The target is a DUF1902 domain-containing protein from the Bacteroidota/Chlorobiota group.

Target sequence: MTITGTVVYNDFEGGFWGIVADDGQALRPLDGLPEAVRKEGCRVETEVEPVQVLSFAMWGTPVKIHAIRPAEPGTGAGESKA

Starting minibinder sequence: SFSPKERKEMKEFQKEVRRYVDELLEAAKNRDVETFKKKFSELVNVFDKVEREKPKIGAFYAENIARIKRQLKMILELLQ

All structures and binding effects described here are computed, not measured.

The starting binder has no reliable pose, so its helix 3 residues Tyr61 and Leu72 have no assignable contacts. What do Y61F and L72F do?

Prediction: They stabilize the complex, and this becomes the working design. Phe61 rests against target Met58, and Phe72 against target Phe56. Nonpolar rings plausibly suit these greasy loop residues, though neither substitution is isolated.

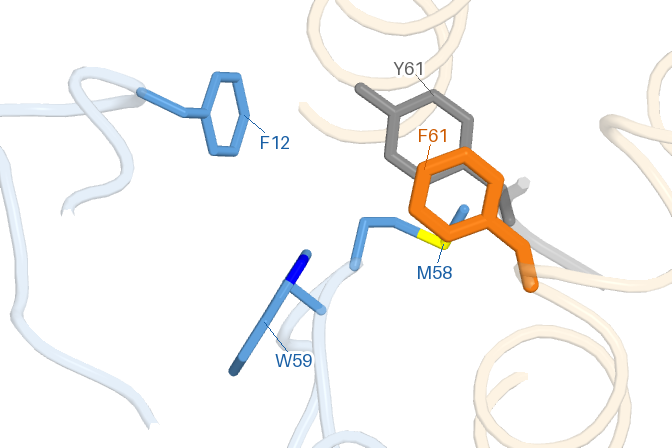
Y61F near target Phe12, Met58 and Trp59, with the old side chain gray, the new one orange and target residues blue. Throughout, dashed lines are the polar contacts of just the one model drawn; the description keeps to bonds found in a majority of the models.

Binder Gln14, in helix 1, touches target Phe12 and Met58 and hydrogen-bonds to the latter's backbone. What follows from Q14A?

Prediction: The complex is greatly stabilized, and Ala14 is kept. It only grazes target Phe12, Glu13 and Met58, but binder Lys11 now reaches target Asp11 and Phe12, and binder Phe60 reaches Phe12. Despite some lost helix 3 contacts, the smaller residue probably lets this loop settle closer.

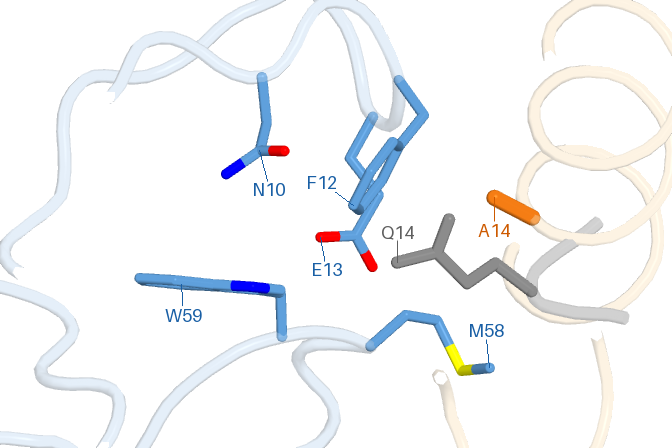
Q14A near target Phe12, Glu13 and Met58.

In helix 1, binder Arg7 forms a salt bridge with target Asp11, and binder Val21 touches target Phe56. How do R7D and V21Q fare?

Prediction: The pair destabilizes the complex and is dropped. Gln21 still touches target Phe56 and hydrogen-bonds to its backbone, but the salt bridge disappears, as do the recently gained contacts of binder Lys11 and Phe60. Charge repulsion or a polar group in a greasy patch could be responsible.

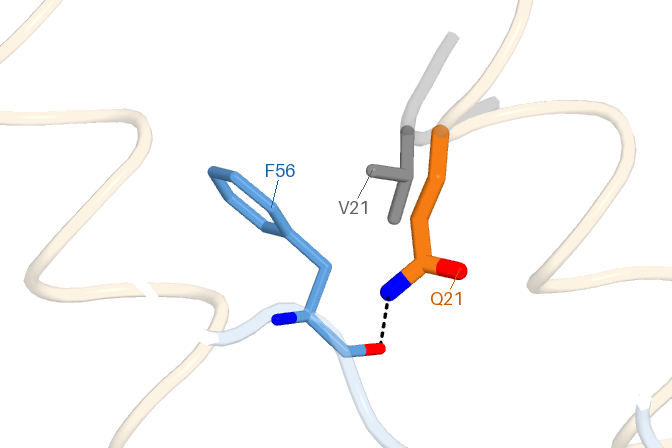
V21Q beside target Phe56.

Binder Leu25, also in helix 1, lies against target Phe56. What if L25M is combined with R7I, replacing the salt-bridging arginine?

Prediction: Strong destabilization results, so neither is retained. Met25 still meets target Phe56, while Ile7 has no lasting contact. The missing salt bridge and methionine's flexibility may both cost something.

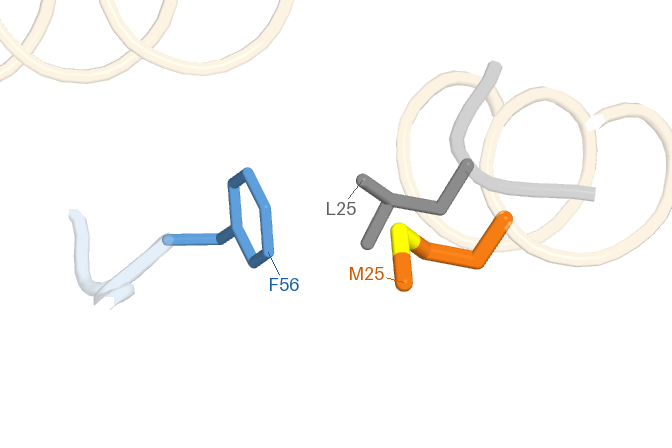
L25M beside target Phe56.

Binder Phe13, in helix 1, leans on target Met58. What is the effect of F13L?

Prediction: Leucine stabilizes the complex and joins the working design. It keeps that contact, and Phe47 of binder helix 2 now reaches target Met58 too. The smaller side chain seems to make room around the methionine.

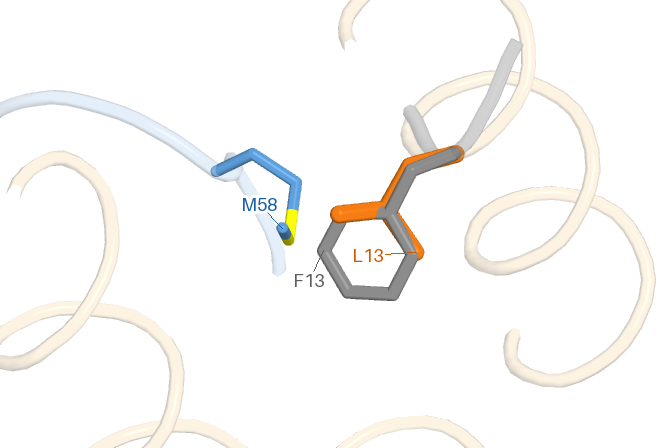
F13L beside target Met58.

Binder Phe72 sits against target Phe56. What happens when F72L restores the original residue?

Prediction: Stability is essentially unchanged, and Phe72 stays. Leucine touches target Phe56 as well, so a ring appears unnecessary here, which hints that Y61F drove the first gain.

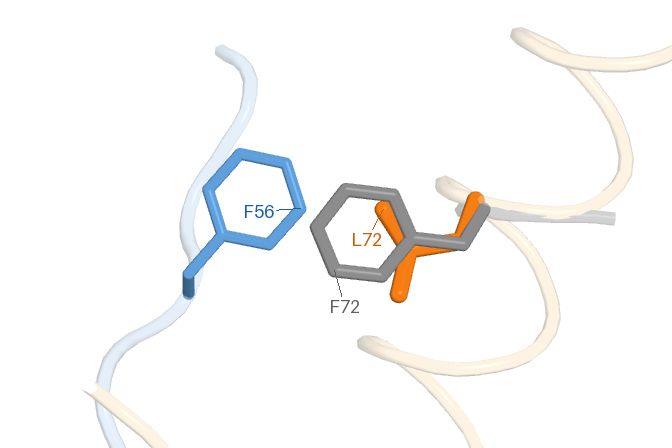
F72L beside target Phe56.

Binder Ala14 grazes target Phe12, Glu13 and Met58, Thr35 in helix 2 has no steady contact, and Phe72 meets target Phe56. What do A14Q, T35S and F72L do together?

Prediction: They sharply destabilize the complex and are discarded. Gln14 regains its hydrogen bond to target Met58, but binder Lys11 loses target Asp11, and binder Phe60 and Phe61 lose target Phe12. Given the earlier single substitutions, crowding by glutamine is the likeliest cause.

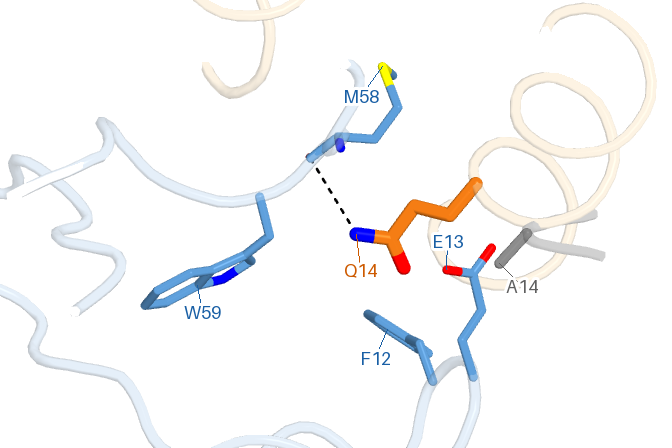
A14Q near target Phe12, Glu13, Met58 and Trp59.

Binder Leu25 and Phe72 both touch target Phe56. How does the design respond to L25M with F72Y?

Prediction: The complex is destabilized, and the working design stands. Both residues still reach target Phe56, and binder Ala14 settles against target Phe12, so the contacts do not explain the loss. Met25 has now appeared in two setbacks, though never alone.

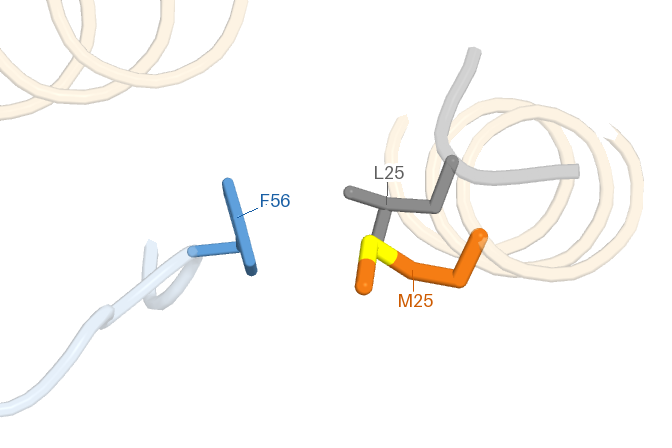
L25M next to target Phe56.

Binder Asn64, in helix 3, hydrogen-bonds to the backbone of target Ala57 and Gly60 and nestles against Ala57, Met58 and Trp59. What does N64Q do?

Prediction: It destabilizes the complex severely and is rejected. Gln64 still touches target Met58 and Trp59, but the backbone bonds vanish. Binder Phe47 also loses target Met58, and binder Arg67 its bond to target Thr61. An extra methylene probably pushes the amide out of position.

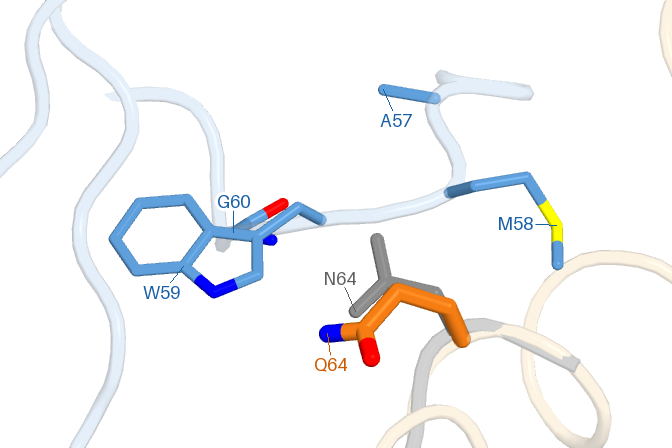
N64Q among target Ala57, Met58, Trp59 and Gly60.

Neither binder Leu24 in helix 1 nor Lys73 in helix 3 steadily touches the target. What comes of L24I and K73E?

Prediction: Together they stabilize the complex and are carried forward. Neither new residue contacts the target, although binder Ala14 moves against target Phe12. The effect may be indirect, and its source is unclear.

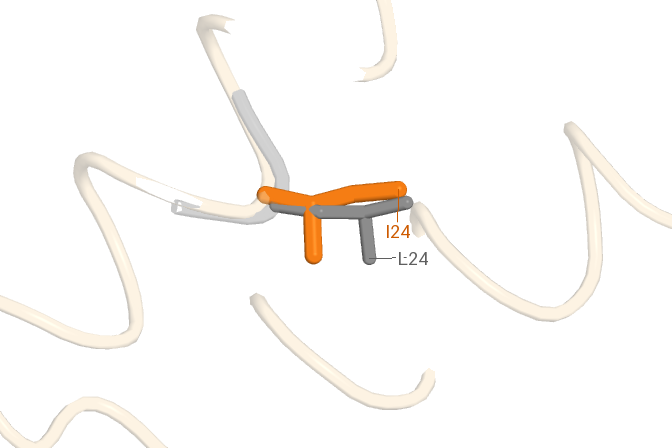
L24I, with no target residue close enough to draw.

Binder Arg18, in helix 1, lightly brushes target Phe56 and Ala57. How does R18M turn out?

Prediction: Methionine destabilizes the complex, so Arg18 remains. Met18 only skims target Glu13 and Phe56. A positive charge may be useful near the target's acidic loop, though no salt bridge shows this.

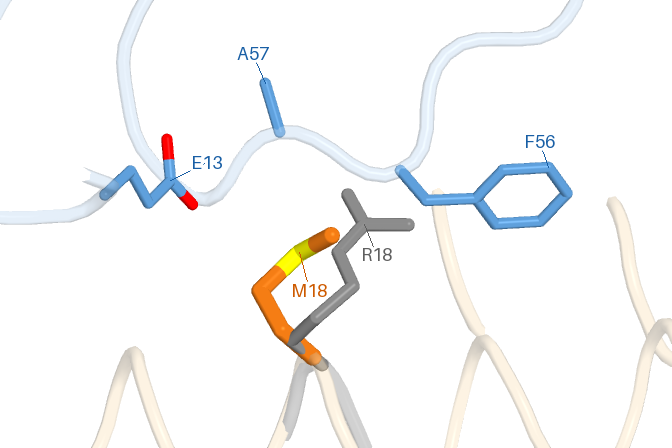
R18M near target Glu13, Phe56 and Ala57.

Binder Lys8, in helix 1, has no lasting target contact. What does K8R do?

Prediction: It leaves stability about the same and is not adopted. Arg8 keeps the charge and likewise makes no steady contact.

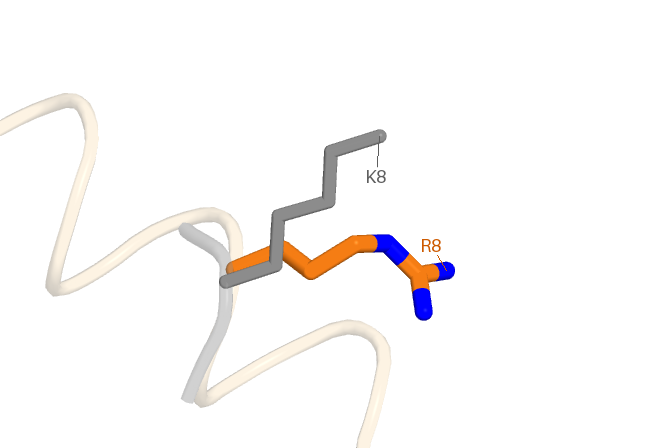
K8R, with no target residue near enough to show.

Binder Glu63, in helix 3, grazes target Thr61, while Lys8 has no partner and Phe72 touches target Phe56. What follows from K8R, E63P and F72L?

Prediction: The combination stabilizes the complex and becomes the working design. Leu72 keeps target Phe56, and Arg8 and Pro63 make no steady contact. Binder Arg67 trades hydrogen bonds with target Gly60 and Thr61 for one to the Val53 backbone, and leans on Pro62. Since K8R and F72L were each neutral, proline may be responsible, perhaps by adjusting the helix, but it is not tested alone.

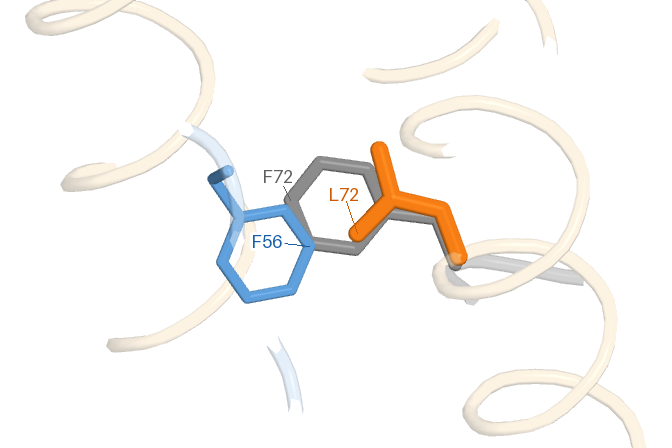
F72L next to target Phe56.

In helix 3, binder Gln71 touches target Leu54 and Phe56 and hydrogen-bonds to the Ser55 backbone, while Leu72 meets target Phe56. What do Q71W and L72I do?

Prediction: The complex is heavily destabilized, and both are dropped. Ile72 keeps target Phe56 and Trp71 spreads over target Val53, Leu54 and Phe56, but the Ser55 bond is lost, as is binder Arg67's bond to Val53. The added bulk apparently cannot replace these bonds, though isoleucine may share the blame.

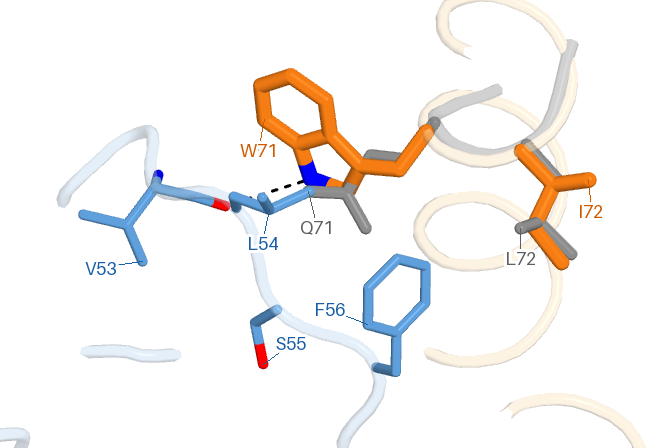
Q71W and L72I near target Val53, Leu54, Ser55 and Phe56, with the old binder laid onto the new pose.

Binder Lys11 touches target Asp11 and Phe12, Leu13 touches target Met58, and Met74 in helix 3 brushes target Leu54. How do K11M, L13G and M74A fare?

Prediction: They cause a large destabilization and are set aside. Met11 keeps only target Phe12, Gly13 and Ala74 have no steady contacts, and binder Phe47 loses target Met58. Uncovering that methionine, losing a charge beside target Asp11 and loosening the helix with glycine could all contribute.

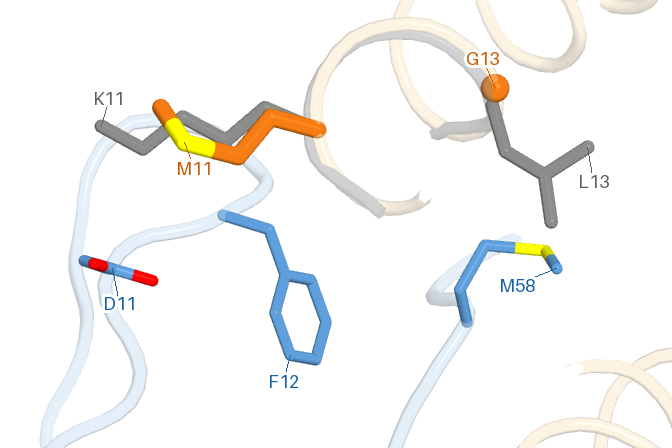
K11M and L13G near target Asp11, Phe12 and Met58.

Binder Arg52, in helix 2, has no steady target contact. What is the effect of R52K?

Prediction: Stability hardly changes, and Arg52 stays. Lysine preserves the charge and is equally uninvolved.

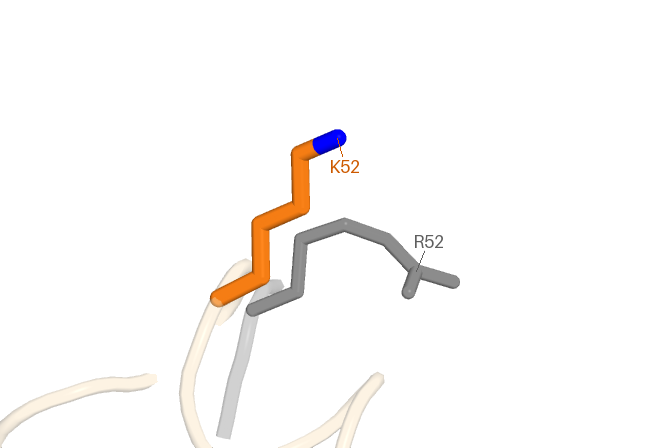
R52K, with no target residue close enough to draw.

The best design overall is the one completed by K8R, E63P and F72L, and it also carries F13L, Q14A, L24I, Y61F and K73E. It has a confident pose and is predicted to form a far more stable complex than the starting binder.

Final sequence: SFSPKERREMKELAKEVRRYVDEILEAAKNRDVETFKKKFSELVNVFDKVEREKPKIGAFFAPNIARIKRQLEMILELLQ

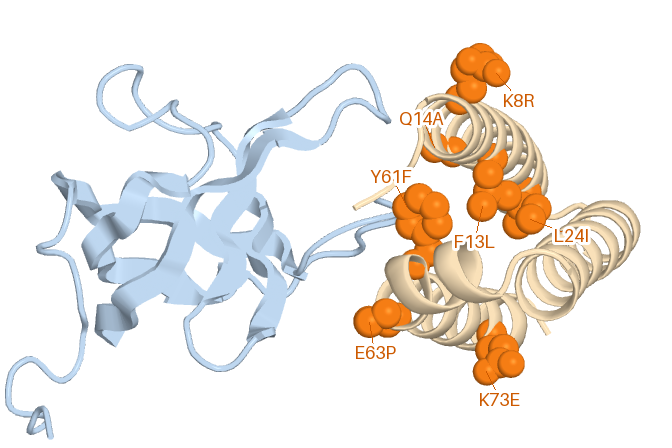
The whole final complex, with the target pale blue, the binder pale orange and side chains that differ from the start as orange spheres.

For this target, the predictions favor nonpolar side chains fitted around its hydrophobic loop residues. Binder Leu13, Val17, Phe47 and Phe61 surround target Met58. Binder Val21, Leu25, Ile68 and Leu72 cover target Phe56, with phenylalanine also acceptable at binder position 72. Binder Phe60 and Phe61 meet target Phe12, helped by a small Ala14 and by Lys11, which also reaches target Asp11.

They also favor precisely sized polar groups that bond to the target's backbone: binder Asn64 above all, along with Arg67 and Gln71. In the binder, glutamine at 14 or 64 and methionine at 18 are best avoided. Replacing Arg7, or using Met11, Gly13, Gln21, Met25 or Trp71, is suspect too, although those substitutions are seen only in combinations.